Interviewer: What is the target, and where does the binder sit?

Designer: It is a DUF4258 domain-containing protein from Spirosomataceae. The binder, a nanobody, is modelled against a largely helical patch bordered by loops and strands. Every structure and binding change here comes from computation on predicted interfaces, with nothing measured.

Interviewer: The target sequence is: MANRSHFKFSTHALEQMFIREISAEEIMEVIYDPDAIYKEENEHLIYQKVLTRNGADFLYRVFVNPDKIPNLIKTAYRTSKINKYL

The starting nanobody is: QVQLQESGGGLVQAGGSLRLSCAASEHTSSIFMMGWFRQAPGKEREFVAAISWIDGTTYYADSVKGRFTISRDNAKRTQYLQMSSLKPEDTAVYYCAALLLSGSSLSEGGLVYWGQGTQVTVSS

A model of the two together, with the target as the first chain:
């Protein structure tokens, strides 16, 4: 088995992927090649990346609890309000 | 396009069991997850269970853990939801859902496909 940092999805993250139509490939692209990683007050992490879909840019934000092994993806969303989170 | 066909809903007494099935049509896209959501009158659609089409990992809402079991048969492109110890609170329309591995955009078609739903009614 590969011993690189692995991630697992929380139930809530999977629910959000269904509702918001976010693919596993999009999540993995954000996590493994982020534009930035921010730290929340509780030491959880936000991985984010601008991805282009149909000629429009969206900021994808993936929320991770790094205290879990494997690291736990808590939730994700995308937004067109990119500058709000730079 | 993926088409989803649910079956197995119906009327059952509290404490009873039902098994829901959902078959996905033949398609060119790879399924990442299949699952079930439910919606009771006047409430938002809520997550029930999902199963990974990649490795079989299962996920459950807290309200159904220990009572519902999700499973799959990849060769038949079918998922199953075994519902046991049913409660009146489980009464809802149950929707099959499929989440694709990689994406069509929001504007060009679904990354997520939904069935038309099957009614489950649990009487006291």
């Amino acid at each position: 088995m590969a011993n690189r940092s692995h991630f697992k999805f929380s139930t809530h993250a999977l629910e959000q992927m269904f509702i918001r139509e976010i693919s596993a490939e999009e999540i993995m692209e954000v996590i493994y090649d982020p534009d930035a990683i921010y730290k929340e007050e509780n030491e959880h992490l936000i991985y984010q990346k601008v991805l282009t879909r149909n000629g429009a840019d969206f900021l994808y934000r993936v929320f991770v609890n790094p205290d879990k092994i494997p690291n736990l993806i808590k939730t994700a969303y995308r937004t067109s309000k990119i500058n709000k989170y730079l | 396009q993926v088409q989803l066909q649910e079956s197995g809903g119906g009327l059952v007494q509290a404490g009873g069991s039902l098994r829901l099935s959902c078959a996905a049509s033949e398609h060119t896209s790879s399924i990442f997850m299949m699952g079930w959501f439910r919606q009771a009158p006047g409430k938002e659609r809520e997550f029930v269970a999902a199963i990974s089409w990649i490795d079989g990992t299962t996920y459950y809402a807290d309200s159904v853990k220990g009572r519902f079991t999700i499973s799959r048969d990849n060769a038949k492109r079918t998922q199953y939801l075994q519902m046991s110890s049913l409660k009146p609170e489980d009464t809802a329309v149950y929707y099959c859902a499929a989440l694709l591995l990689s994406g069509s955009s929001l504007s060009e078609g679904g990354l997520v496909y939904w069935g038309q739903g099957t009614q489950v009614t649990v009487s006291s």

How do they meet?

Designer: Numbering runs sequentially along each chain, not by an antibody scheme. The binder's M33, F37, A97, L99 and V112 surround target F18. Binder F32 lies against target F9, M17 and A24, while binder F47 and Y59 meet target T11.

Interviewer: Round one combines F32R, L99E and L101Y. What do they replace?

Designer: Besides F32 in CDR1, they replace two CDR3 leucines: L99, against target M17 and F18, and L101, grazing target S23, A24 and E25. The variant comes out far behind in the prediction and cannot be placed reliably. Burying charges against hydrophobic residues is a plausible cause, though no single mutation can be blamed.

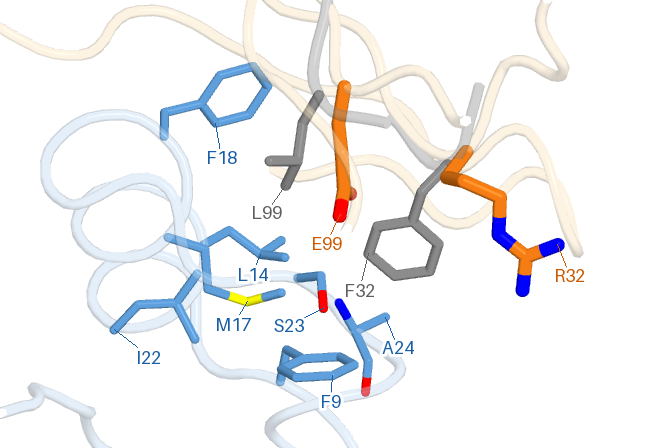
F32R and L99E laid onto the earlier pose near target F9, M17 and F18, with old side chains gray, new ones orange and target residues blue. Throughout, dashed lines are the polar contacts of just the one model drawn; the text goes by what most predictions agree on, which may be fewer bonds.

Interviewer: What about Y59L, S107N and V112Y in round two?

Designer: Y59 in CDR2 touches target T11 and L14. In CDR3, S107 has no lasting partner and V112 meets target F18 and E21. The set is predicted to be harmless, but brings no gain and is dropped. In a different pose, L59 meets target I19, N107 meets target K8, and Y112 rests on target F18 while hydrogen-bonding to the backbone of M17, F18 and I22. The new contacts may simply offset the old.

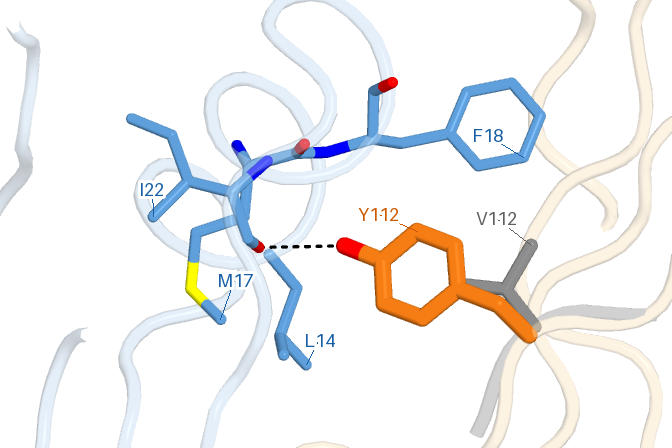
V112Y near target M17, F18 and I22, with the old binder laid onto the new pose.

Interviewer: Round three is E108R. Does that glutamate touch anything?

Designer: It sits in CDR3 without a consistent target contact. Reversing its charge leaves the prediction about level. Arginine finds no partner either, which probably explains the indifference.

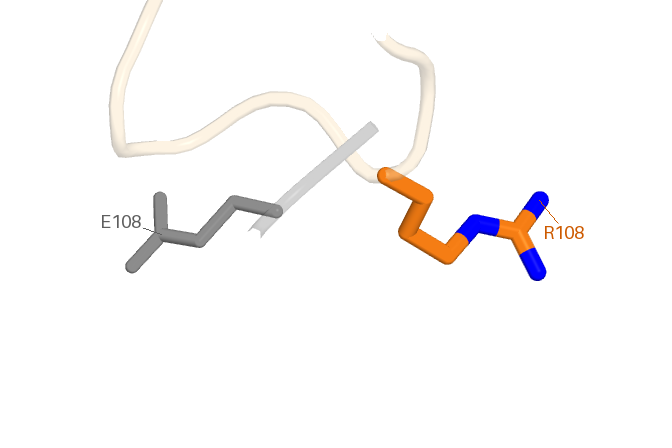
E108R, with the old binder laid onto the new pose and no target residue close enough to draw.

Interviewer: And L106Q in round four?

Designer: L106, in CDR3, only brushes target R53. The score is essentially unchanged, so the start remains the running best. Glutamine holds no steady contact, and binder S102 leaves target E25, suggesting that these peripheral contacts contribute little.

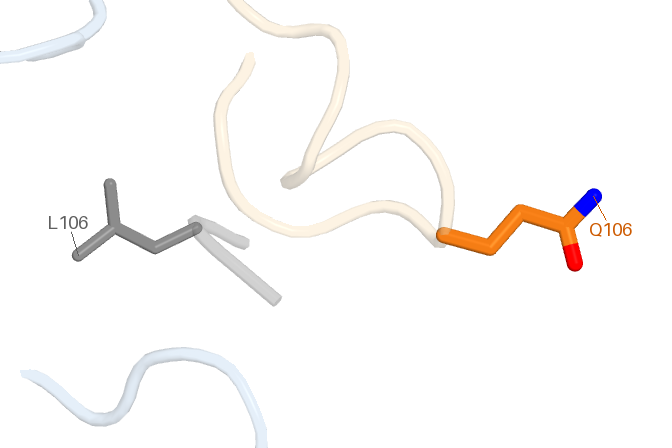
L106Q, with the old binder laid onto the new pose and no target residue within drawing range.

Interviewer: Round five tries L99M.

Designer: The leucine lies against target M17 and F18. Methionine is a predicted gain and joins the running best. It keeps both partners. Elsewhere, binder S105 hydrogen-bonds to target R78 and binder L106 reaches target F58, while binder F32 loses target M17. A flexible, still hydrophobic side chain may let CDR3 settle differently.

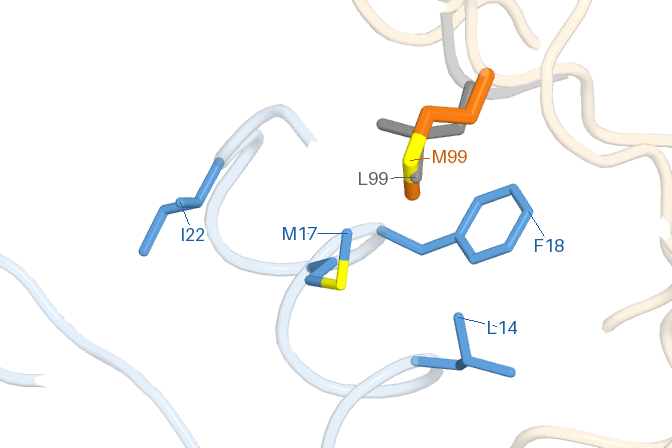
L99M beside target L14, M17, F18 and I22.

Interviewer: How does L111Q fare in round six?

Designer: L111, in CDR3, covers the target loop of E21, I22 and S23. The mutation is predicted to be harmful. Glutamine keeps S23 and hydrogen-bonds to target E26 and R53, but the pose shifts, and binder S105 and L106 lose their recently gained contacts. The new bonds apparently fail to repay the lost packing.

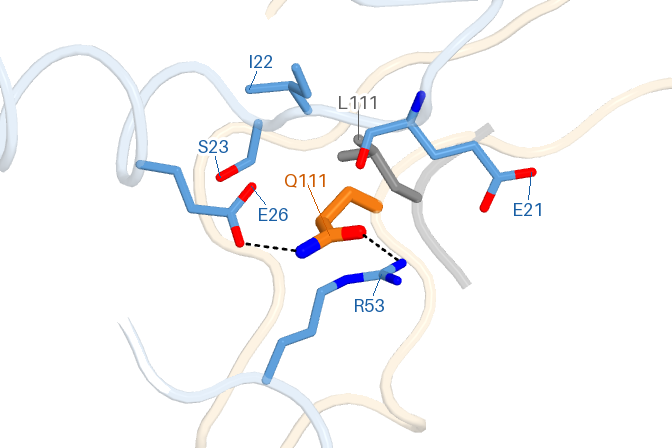
L111Q near target E21, I22, S23, E26 and R53.

Interviewer: Round seven is V112T.

Designer: The valine touches target F18 and E21, and threonine swaps one of its methyl groups for a hydroxyl. The result is a large predicted loss. T112 keeps only F18, the pose shifts, and the contacts with target R78 and F58 disappear. The hydroxyl has no target hydrogen bond in this pose, so it may be shedding water without compensation.

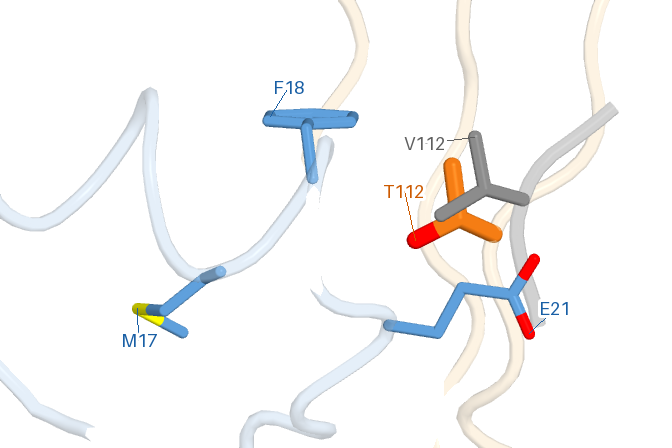
V112T beside target M17, F18 and E21.

Interviewer: Round eight brings M99L, S104E and L111H.

Designer: M99 rests on target M17 and F18, S104 in CDR3 skims target E26 and R53, and L111 covers target E21 through S23. This variant is inferior to the running best by the score. L99 keeps its partners, E104 only grazes R53, and H111 gains a hydrogen bond to E26 but loses I22. That echoes L111Q, although undoing the methionine could also account for the loss.

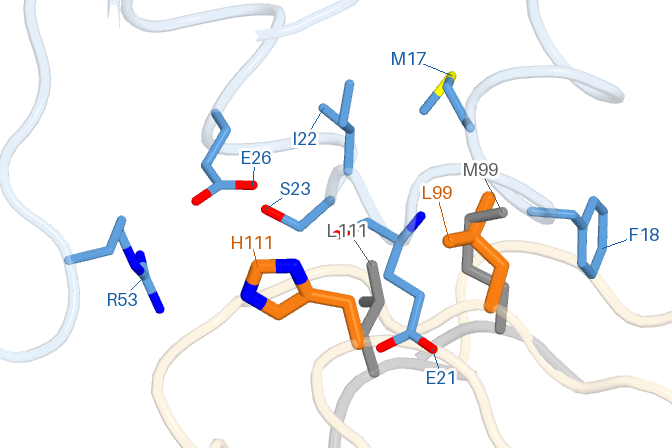
L111H and M99L near target M17, F18, E21, S23 and E26.

Interviewer: What happens with S107L and V112T in round nine?

Designer: S107 is free of the target, while V112 meets target F18 and E21. The pair comes out behind in the prediction. L107 finds no partner. T112 retains both neighbours and hydrogen-bonds to the F18 backbone, but the pose shifts and binder S105 and L106 lose contacts. A satisfied hydroxyl might explain why the loss is smaller than with V112T alone.

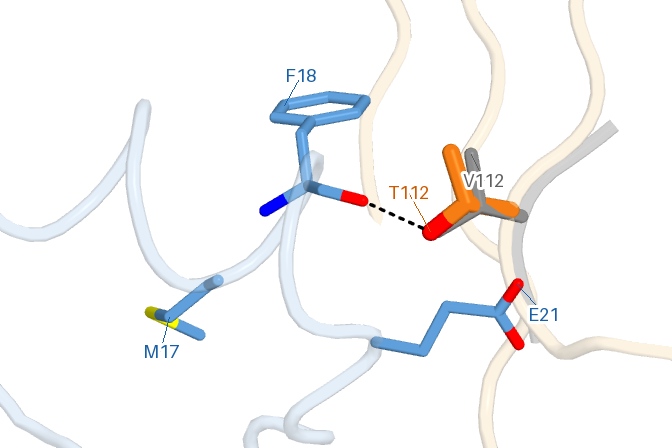
V112T with target M17, F18 and E21.

Interviewer: Round ten tries L106K.

Designer: In the running best, L106 lies against target R53, F58 and R78. Lysine is predicted to be harmless, though no improvement. It merely brushes target N54, while binder S102 gains a hydrogen bond to target E25. The leucine's packing seems replaceable. Only L99M is carried forward so far.

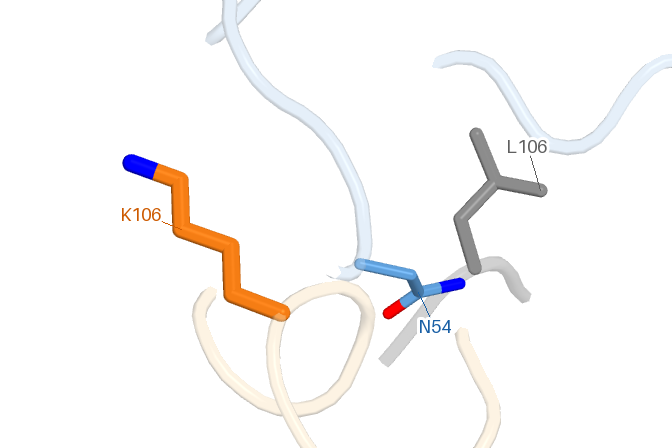
L106K near target N54, with the old binder laid onto the new pose.

Interviewer: Round eleven combines F32E, G110A and V112T.

Designer: F32 touches target F9 and A24, G110 in CDR3 has no regular contact, and V112 meets target F18 and E21. Together they come out ahead in the prediction, and all three enter the running best.

In a shifted pose, E32 lies against target S23 and A24 and hydrogen-bonds to the backbone of A24 and E25. Backbone amides at the start of a helix suit a carboxylate, which may outweigh repulsion from E25. The backbone of binder A110 bonds to target R53. Binder T112 bonds to the target's F18 backbone and, through its own backbone, to target E21. No mutation earns the credit alone, but the effect of threonine appears to depend on its surroundings.

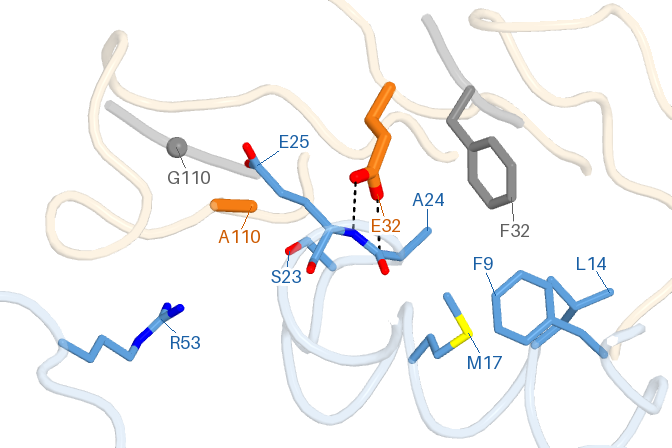
F32E and G110A near target F9, S23, A24, E25 and R53.

Interviewer: What about A97W in round twelve?

Designer: A97, at the base of CDR3, sits directly against target F18. Tryptophan is far inferior by the score, and no trustworthy pose emerges. Its bulky ring probably takes the space that F18 needs.

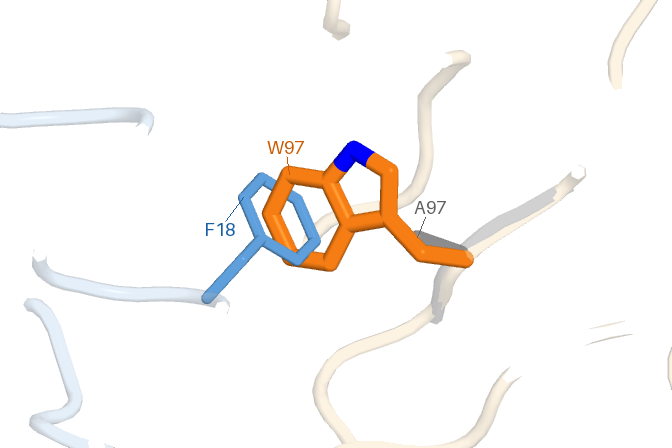
A97W laid onto the earlier pose beside target F18.

Interviewer: Round thirteen pairs A97I with T112H.

Designer: Both old residues touch target F18, and T112 supplies the hydrogen bonds to target F18 and E21. The predicted loss is large. I97 still meets F18, while H112 spreads over target F18 and E21 through S23, bonding to the I22 backbone instead. Binder M33 loses F18. Crowding around that ring is plausible, but the two effects cannot be separated.

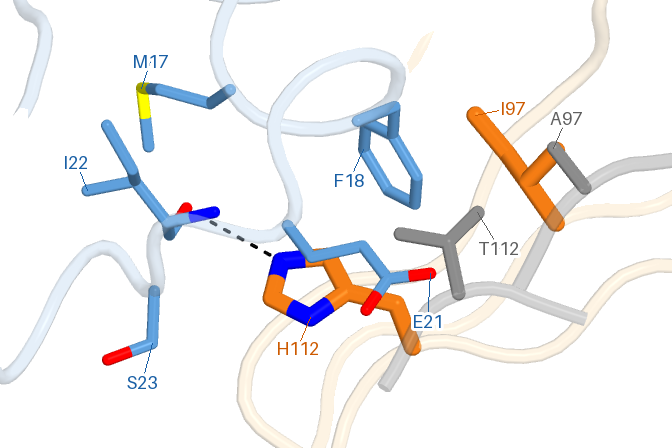
T112H and A97I near target F18, E21, I22 and S23.

Interviewer: And M33F with M99L in round fourteen?

Designer: M33 in CDR1 touches target L14 and F18, and M99 now touches target M17, F18, I22 and S23. The pair is predicted to be helpful and becomes the running best. F33 spans target F9, L14, M17, F18 and A24, while L99 draws back to M17 and F18. Binder F37 also gains target I19. The aromatic ring may fill the hydrophobic patch more completely, with leucine making room, though neither mutation is isolated in this background.

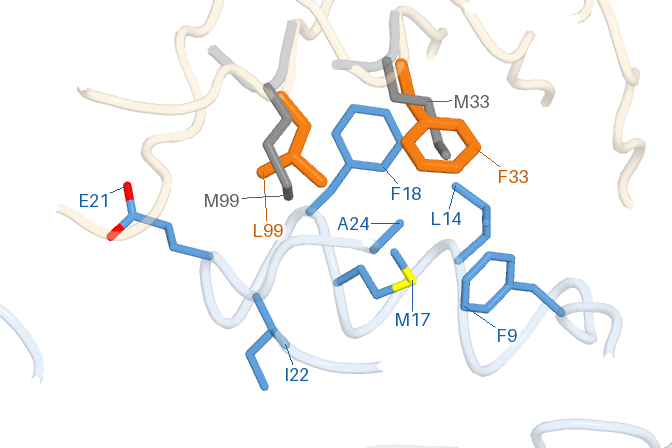
M99L and M33F among target F9, L14, M17, F18 and A24.

Interviewer: Round fifteen has F33E, L101K and L111Y.

Designer: F33 covers that hydrophobic patch, L101 rests on target E25, and L111 now only skims target E21 and R53. The combination is predicted to be very harmful, leaving no dependable pose. A carboxylate in the hydrophobic centre is a likely problem, although the other mutations may contribute.

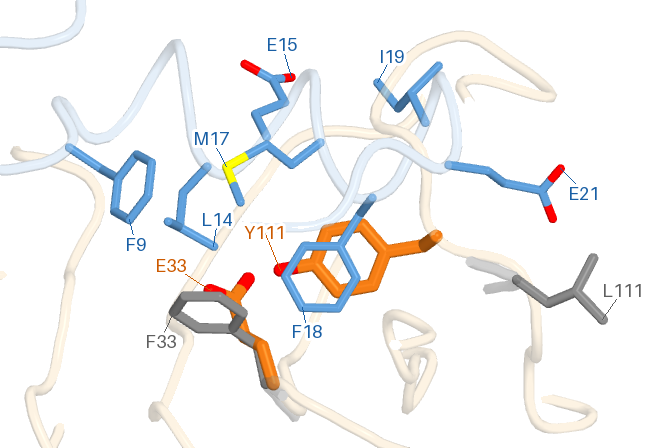
F33E and L111Y laid onto the earlier pose near target F9, L14, M17, F18 and E21.

Interviewer: How do Y59G and S107F do in round sixteen?

Designer: Y59 lies against target F9 and L14. S107 now touches target T52 and shares a backbone hydrogen bond with target N54. The variant falls behind in the prediction. G59 scarcely reaches L14, and F107 keeps the backbone bond but loses T52. Removing the tyrosine ring may uncover the patch's edge, but either mutation could be responsible.

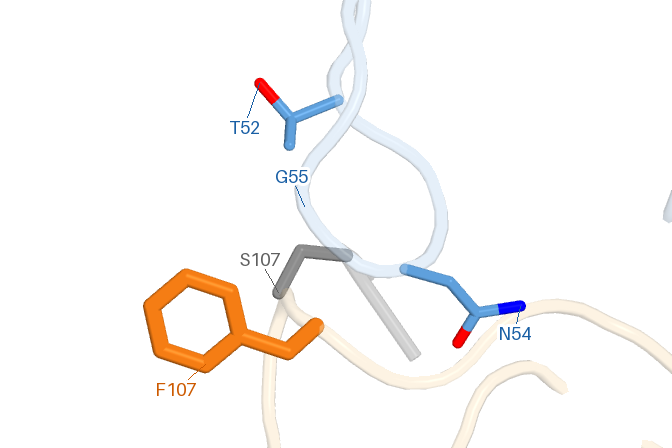
S107F near target T52, N54 and G55.

Interviewer: Which design is best overall?

Designer: The one from round fourteen, which is far superior to the start by the score and has a confidently predicted interface. It carries F32E, M33F, G110A and V112T, with position 99 back at leucine.

Its sequence is: QVQLQESGGGLVQAGGSLRLSCAASEHTSSIEFMGWFRQAPGKEREFVAAISWIDGTTYYADSVKGRFTISRDNAKRTQYLQMSSLKPEDTAVYYCAALLLSGSSLSEGALTYWGQGTQVTVSS

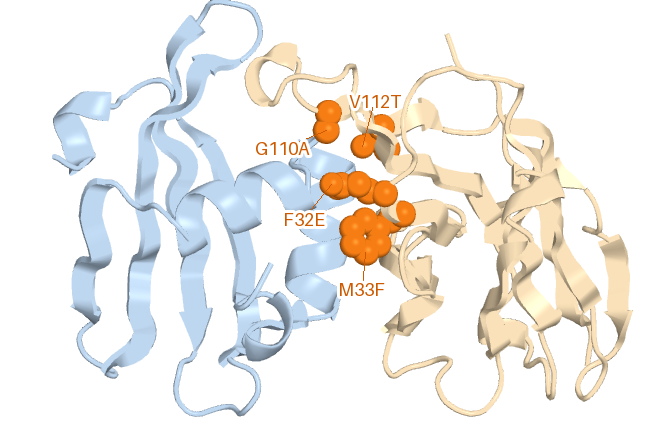
The final complex, with the target pale blue, the binder pale orange and side chains that differ from the start as orange spheres.

Interviewer: So what does this target want from a binder?

Designer: The predictions favor hydrophobic cover over target F9, L14, M17 and F18. The binder supplies it with aromatics at 33, 37 and 59, a small alanine at 97, and leucine or methionine at 99, while framework F47 covers target T11 and E15.

Around that core, they favor hydrogen bonds involving backbone atoms: binder E32 at the start of a target helix, A110 at target R53, and T112 at target F18 and E21. These are supported as a set, since threonine alone is a large predicted loss.

They disfavor bulk at binder 97, a polar replacement for L111, and combinations that put charge at 33 or 99 or strip the side chain from 59. Binder positions 106 and 108 tolerate the polar substitutions tried in earlier backgrounds, without a predicted gain.